Designing a minibinder against a Vibrio DUF4123 protein

This site on a DUF4123 domain-containing protein from the Vibrio harveyi group posed a mixed chemical problem: a strand offering backbone hydrogen bonds, surrounded by greasy side chains interspersed with charged ones. All structures and outcomes here were computed, with no experimental backing.

Target sequence: MNLHEPTENLVHWLIIDTIRAPKVTAWAARSEAFDGMVKLYLHSPLEHRLAVSPVVLKLKRSSENGHEKVLGSFAQDYALRSSGVLVSFPATQTDEAVLAHLRNLLIVQIQRHLSLFQFYSSVFWQKHHTMMNVADISVVLGPMTCLSWCDEQQQWHHIEREAHRSEHTPRPTLTVPYHLTSDFSQGA

Starting 67-residue binder: SDLTVSVDIEPIDTDDEDETEYLIRVKVEDKEKNQILYLSFYPPEIDEDTLQDAIDFALVIFDKFFN

Predicted starting complex, target first:
């Protein structure tokens, strides 16, 4: 994997489903590539299920080969690669802003119904990524530059915000109905 | 209340032919109020406790968003 650094510094997080990959915490500790771990469901509408929350693993901010080694280890392990995604965002974004975005994505509206959005599932992305239009990709990315997943052949795929679009931007089919963390702080 | 709960289980193909993974979809619907919630889960195993846990989870989320 040839990393051509963009003009901006990027921060990288892995988001991994702990039910599907129960050994993720031990793997993260052995990898020594992470300097933070938080539970995705904290401060979200799913906080009552914190015990089964996916984890957000924060890769150390380094230009060294540490990312290549840990991402290789992730891709070689079926349970890990099938259970998570890599997200990337500019270092100018705060962790709190990106976490708030991810937590707000957990419940989305599609037409007239709500759905649990498993944006952290590589199985979801492999199966459904072609069904998302450019507006949906913008909703998913928010403050992020890129979301990437690893397929069954250990090949990396990604969605990115497109720089130029046609004059006719489609309507999103997926919306974030509410910023639930601020409203839920007031209720029982 | 007048909620309808349905569960669908779909097998997912994997590279490991000895492994079968599953997708569980839970739908909670109040047809009178036109309120629908879908939850999808990719559990490592399917058993009665896992299915009941998915239903209970969906009901809590439904209540949070529609009440």
């Amino acid at each position: 994997m040839n990393l051509h650094e963009p003009t901006e510094n990027l921060v990288h997080w892995l988001i991994i489903d702990t039910i599907r990959a129960p050994k993720v915490t031990a793997w993260a500790a052995r990898s020594e590539a992470f300097d933070g771990m938080v539970k995705l469901y904290l401060h979200s509408p799913l906080e009552h299920r914190l015990a089964v929350s996916p984890v957000v693993l924060k890769l150390k901010r380094s230009s060294e080969n540490g990312h290549e080694k840990v991402l290789g280890s992730f891709a070689q392990d079926y349970a890990l690669r099938s259970s998570g995604v890599l997200v990337s965002f500019p270092a100018t974004q705060t962790d709190e802003a990106v976490l708030a975005h991810l937590r707000n994505l957990l419940i989305v509206q599609i037409q007239r119904h709500l759905s649990l959005f498993q944006f952290y599932s590589s199985v979801f992305w492999q199966k459904h990524h072609t069904m998302m239009n450019v507006a949906d990709i913008s909703v998913v990315l928010g403050p992020m530059t890129c979301l990437s997943w690893c397929d069954e052949q250990q090949q990396w795929h990604h969605i990115e915000r497109e720089a130029h679009r046609s004059e006719h931007t489609p309507r999103p089919t997926l919306t974030v109905p509410y910023h639930l963390t601020s409203d839920f702080s007031q209720g029982a | 209340s007048d909620l309808t709960v349905s569960v669908d289980i779909e097998p997912i193909d994997t590279d490991d032919e000895d492994e079968t993974e599953y997708l569980i979809r839970v739908k909670v619907e109040d047809k009178e109020k036109n309120q629908i919630l879908y939850l999808s889960f990719y559990p490592p195993e399917i058993d009665e406790d896992t299915l009941q846990d998915a239903i209970d989870f969906a009901l809590v989320i439904f209540d949070k968003f529609f009440n």

In the starting model, binder strand 3 paired with the target backbone at L114 and L116. The binder helix lay against target P45, L46, H48 and R49, while binder loops reached target R20, Y78 and V123. Each mutant was made from, and compared with, the current lead, initially this design. All mutations were in the binder.

The first mutant combined F57->L and F65->L in the helix. F57 had touched target L46, H48 and R49, and F65 target P45, I107 and L114. In this variant, predicted recognition was poorer than in the current lead. No reliable pose emerged, so contacts could not explain the loss.

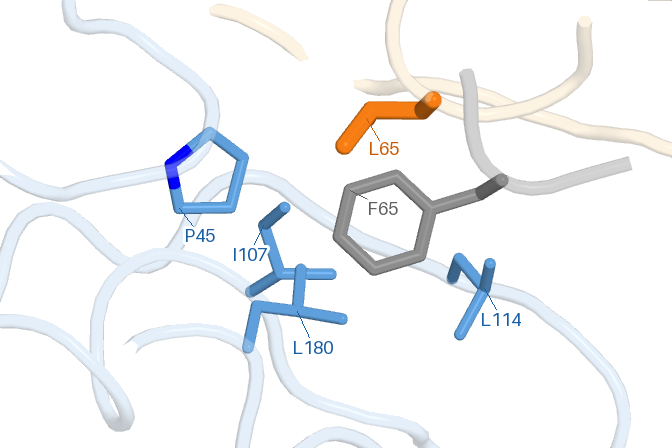
F65->L near target P45, I107 and L114, with the old side chain gray, the new one orange and target residues blue. These views use one predicted model apiece and draw its polar contacts as dashes; the text counts only contacts that most of the models share.

Next came F66->Y, at a helix position resting on target L114. This mutant was predicted to bind more tightly and became the current lead. Tyrosine kept the same contact, while binder I61 lost target H48. A hydroxyl may suit a partly exposed ring, but the contacts did not explain the gain.

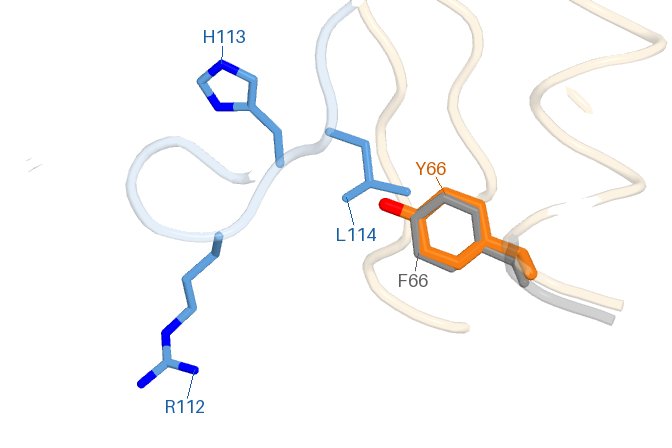
F66->Y beside target R112, H113 and L114.

V60->A and K64->E changed a valine lying against target H48 and a lysine hydrogen-bonded to the backbone of target P45. With these introduced, predicted affinity fell. A60 had no stable contact, and E64 merely leaned on P45. Alanine has little reach and glutamate cannot donate that hydrogen bond, so either could have been responsible.

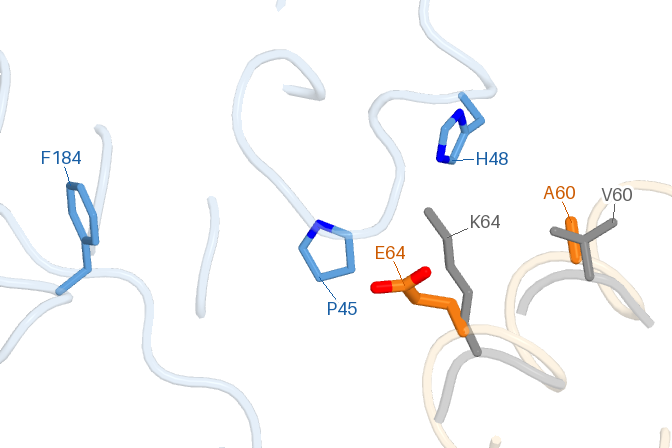
K64->E and V60->A with target P45, H48 and F184.

Y42->W and P44->F enlarged two loop residues. Y42 had made a backbone hydrogen bond to target R20 and touched target V123, while P44 met target I19. The computed verdict was essentially no change, and neither mutation was kept. W42 added target Q118, and F44 traded I19 for target R20, Y78 and A79, apparently without net benefit.

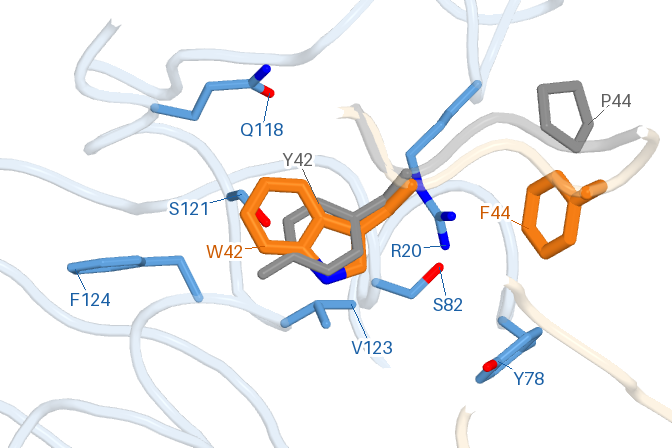
Y42->W and P44->F among target R20, Y78, Q118 and V123.

Y42->W was then paired with L37->A, which shortened a strand residue lying on target L114. Carrying both, the binder formed a far weaker predicted interaction, with no dependable pose. Since W42 had been tolerated alongside F44, losing the leucine was the likelier cause, though it was not tested alone.

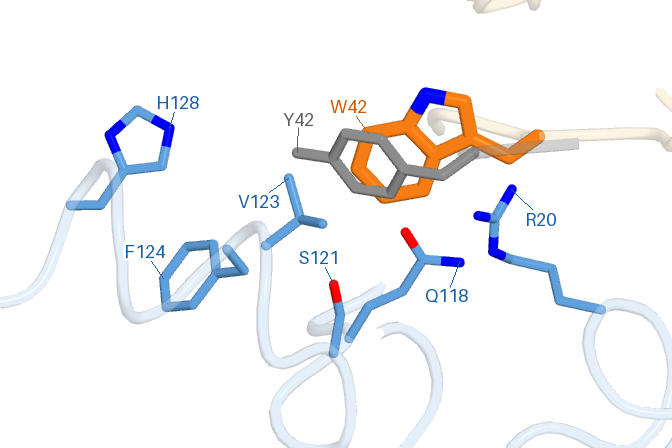
Y42->W near target R20, Q118, S121 and V123.

E21->L came with F57->L. E21 had formed a salt bridge with target R20 and a hydrogen bond to target Y78, and F57 had covered target L46 and R49. Modelled recognition in this variant was poorer. L21 only rested against R20, while L57 kept its neighbors and added target H48. Binder F41 gained target L116, but binder K64 lost its hydrogen bond. Either the missing polar bonds or the missing ring could have mattered.

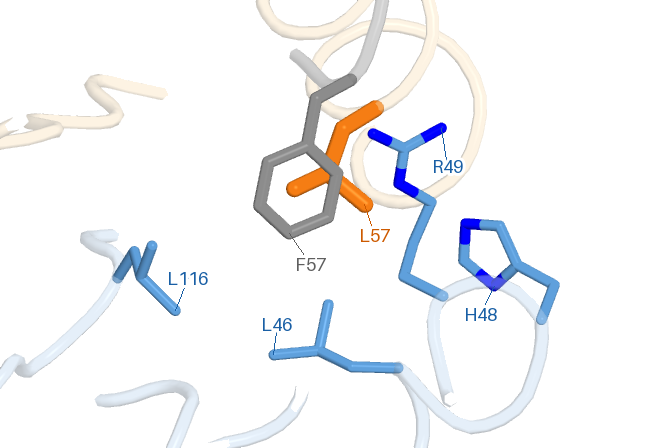
F57->L with target L46, H48, R49 and L116.

L37->Y and L39->I replaced the strand leucines that met target L114 and L116, respectively. This pair was predicted to bind far more loosely. No trustworthy pose remained to inspect, but a bulky ring or a beta-branched side chain may have fitted badly along the paired strands.

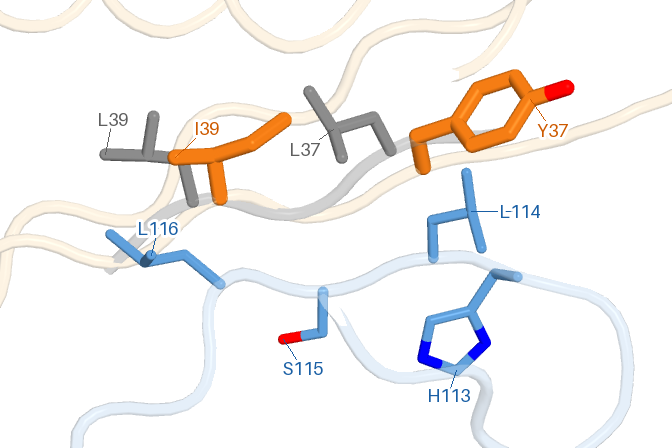
L37->Y and L39->I near target L114 and L116, with the variant laid onto the earlier design's pose.

Y38->I changed the residue between them, which lay on target H113 and paired with the backbone of target L114 and L116. With isoleucine introduced, computed affinity fell. All those contacts survived, so the cause was unclear, although a flat ring may cover histidine better.

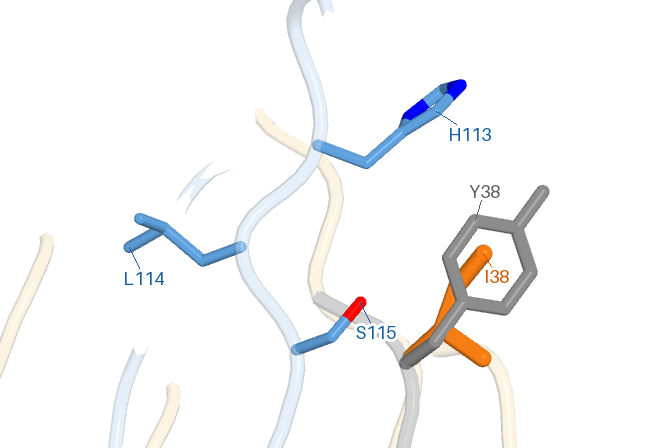
Y38->I beside target H113, L114 and S115.

D8->S and S40->P altered a strand 1 residue with no stable target contact and a strand 3 residue with a backbone hydrogen bond to target Q118. The predicted verdict was improvement, making this the current lead. P40 kept the bond and added packing against target L116. That packing or a stiffer backbone may have helped, though a contribution from S8 could not be excluded.

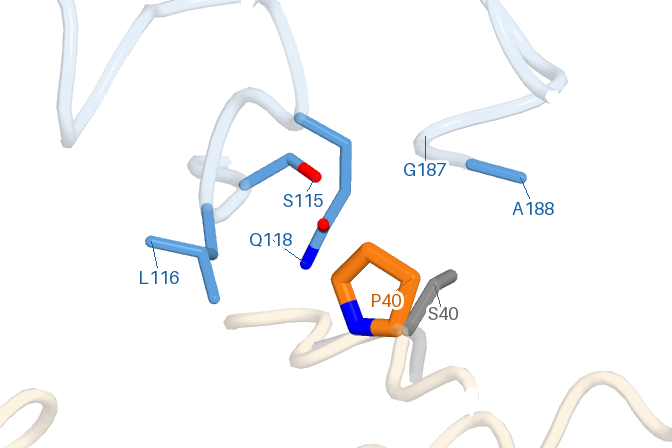
S40->P with target S115, L116 and Q118.

I9->S and D15->P followed. I9 had no lasting target contact, while D15 hydrogen-bonded to target E152 and Q153 but held its negative charge close to that of E152. Carrying both mutations, the binder formed a stronger modelled interaction and became the current lead. S9 made no lasting contact either, P15 settled on target Y78, and binder Y42 gained packing on target R20. Less repulsion and a proline against an aromatic ring were plausible reasons, but the mutations were never separated.

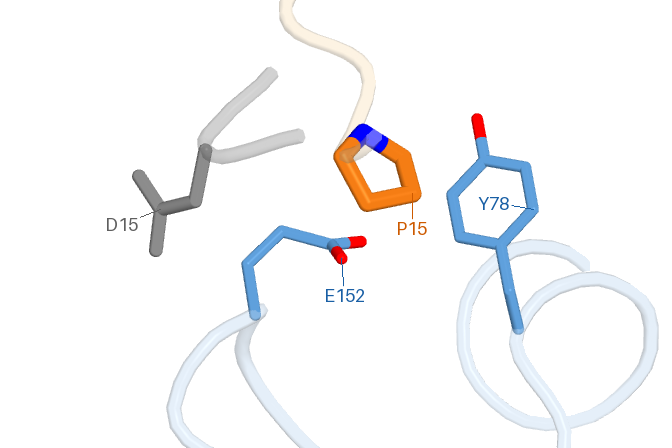
D15->P near target Y78 and E152, with the old binder laid onto the new pose.

P44->H replaced a loop proline nestled against target I19 and R20. In this variant, predicted recognition was poorer. H44 kept only I19, and the binder shifted. Despite new contacts, including binder D13 taking over the salt bridge to target K127 from binder E10, it lost I12's packing on target V123 and E21's hydrogen bond to target Y78. Proline may have helped seat the loop.

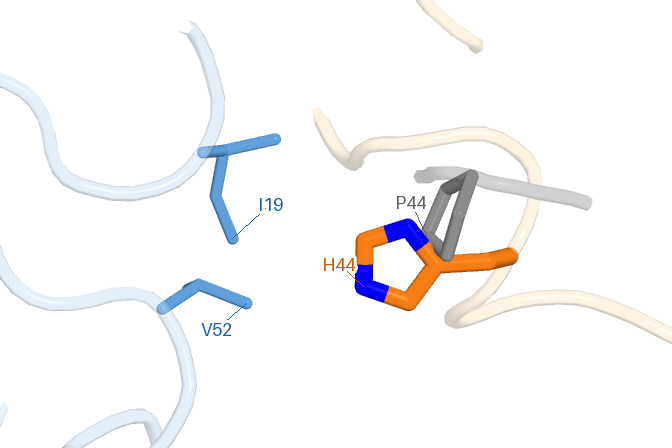
P44->H near target I19 and V52, with the old binder laid onto the new pose.

F65->Q changed the ring lying among target P45, I107, L114 and L180. This mutant was expected to bind far more loosely. Glutamine reached only I107 and L114, and binder K64 lost its hold on P45. A polar amide was probably a poor filling for this hydrophobic patch.

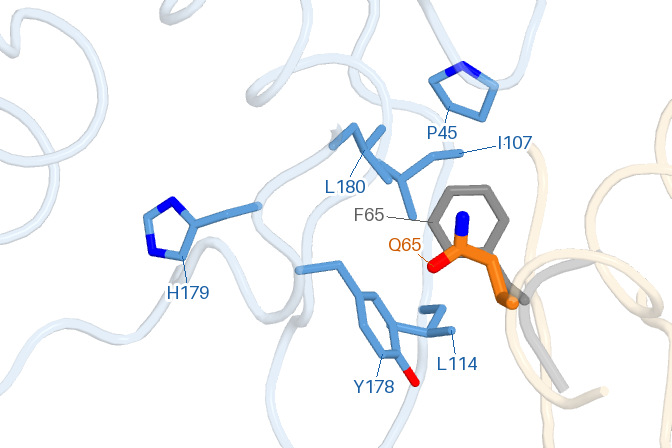
F65->Q among target P45, I107, L114 and L180.

P43->G altered a loop residue with no consistent target contact. With glycine introduced, predicted affinity fell sharply. G43 also made no consistent contact, and neighboring Y42 lost target S121. Proline restricts the backbone whereas glycine frees it, so P43 probably shaped the loop for its neighbors.

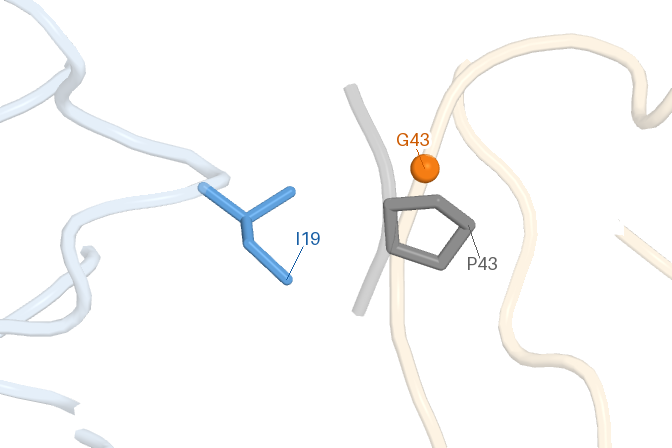
P43->G near target I19.

E19->Y changed another loop residue without a regular target partner. The computed verdict was no real change, and the current lead stayed. The tyrosine only grazed target Y78, presumably too lightly to matter.

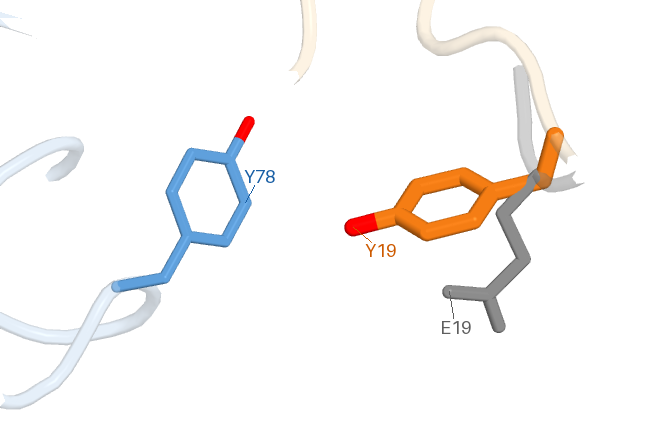
E19->Y beside target Y78.

E19->Y was next combined with P43->D, both at positions lacking stable target contacts. Carrying these, the binder formed a far weaker predicted interaction. Y19 met target Y78 and hydrogen-bonded to the backbone of target R20, and D43 touched target I19. However, binder E10, I12 and E21 lost contacts with target K127, V123 and Y78, respectively. Because E19->Y alone was neutral, replacing the proline was the likely cause.

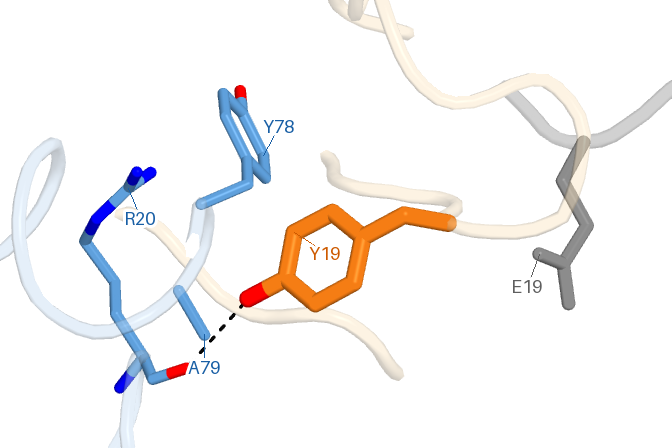
E19->Y near target R20, Y78 and A79, with the old binder laid onto the new pose.

P43->D also appeared with F65->Y, at the ring touching target P45, I107, L114 and L180. In this variant, modelled recognition was far poorer. Y65 kept those partners and added target P177 and F184, while D43 had none. Binder I12, E21 and Y42 lost packing on target V123, Y78 and S121, respectively. This again suggested a disturbed loop, leaving the tyrosine's own effect unknown.

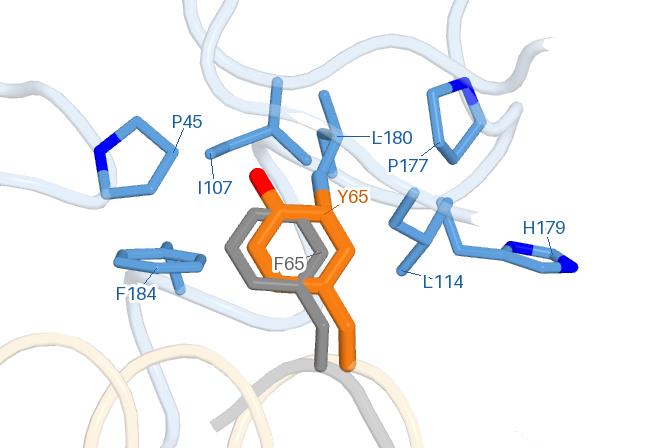
F65->Y among target P45, I107, L114, P177, L180 and F184.

P44->H and V60->R replaced the proline on target I19 and R20 and the valine on target H48. The pair was predicted to bind more loosely. H44 retained I19, and R60 only brushed H48. The binder shifted and shed the same contacts as with P44->H alone, so histidine may have accounted for the result.

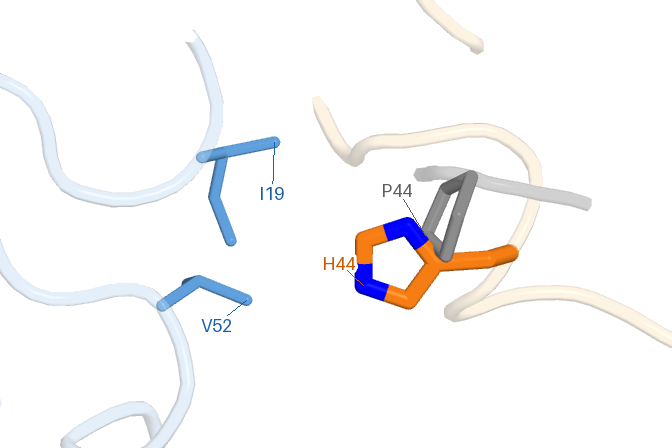
P44->H beside target I19 and V52, with the old binder laid onto the new pose.

Y42->K replaced the ring spanning target R20, Q118, S121 and V123. With lysine introduced, computed affinity fell steeply. Although binder P40 gained packing on Q118, K42 kept only R20, placing two positive charges together. Lost packing and repulsion probably both contributed.

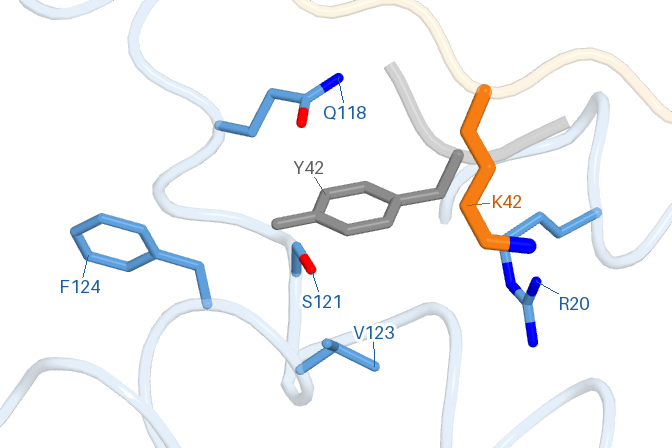
Y42->K among target R20, Q118, S121 and V123.

The best design carried D8->S, I9->S, D15->P, S40->P and F66->Y. It was predicted to bind far better than the start, with a confidently modelled interface.

Final sequence: SDLTVSVSSEPIDTPDEDETEYLIRVKVEDKEKNQILYLPFYPPEIDEDTLQDAIDFALVIFDKFYN

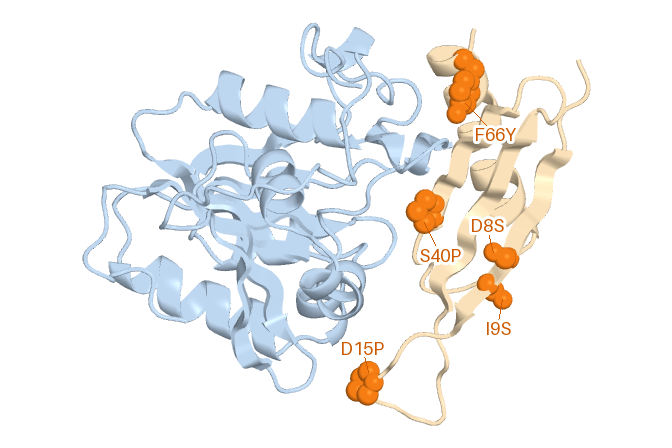
The final complex, with the target pale blue, the binder pale orange and side chains that differ from the start as orange spheres.

Overall, the predictions favored a binder strand paired with target L114 and L116, bearing leucines at 37 and 39 and a tyrosine at 38 against target H113. On the binder helix, they favored phenylalanine at 65 in the hydrophobic patch and tyrosine at 66, with F57, V60 and K64 supported only by combined mutations. Elsewhere they favored an aromatic residue at 42, prolines at 43 and 44, and acidic E10 and E21 facing target K127 and R20. Prolines at 15 and 40 each belonged to an improved pair of mutations.

The changes to avoid, by the same predictions, were glutamine at 65, positive charge at 42, reshaping the strand's side chains and replacing P43, even though that proline had no stable target contact. Extra contacts from larger aromatic residues were not enough to improve predicted binding.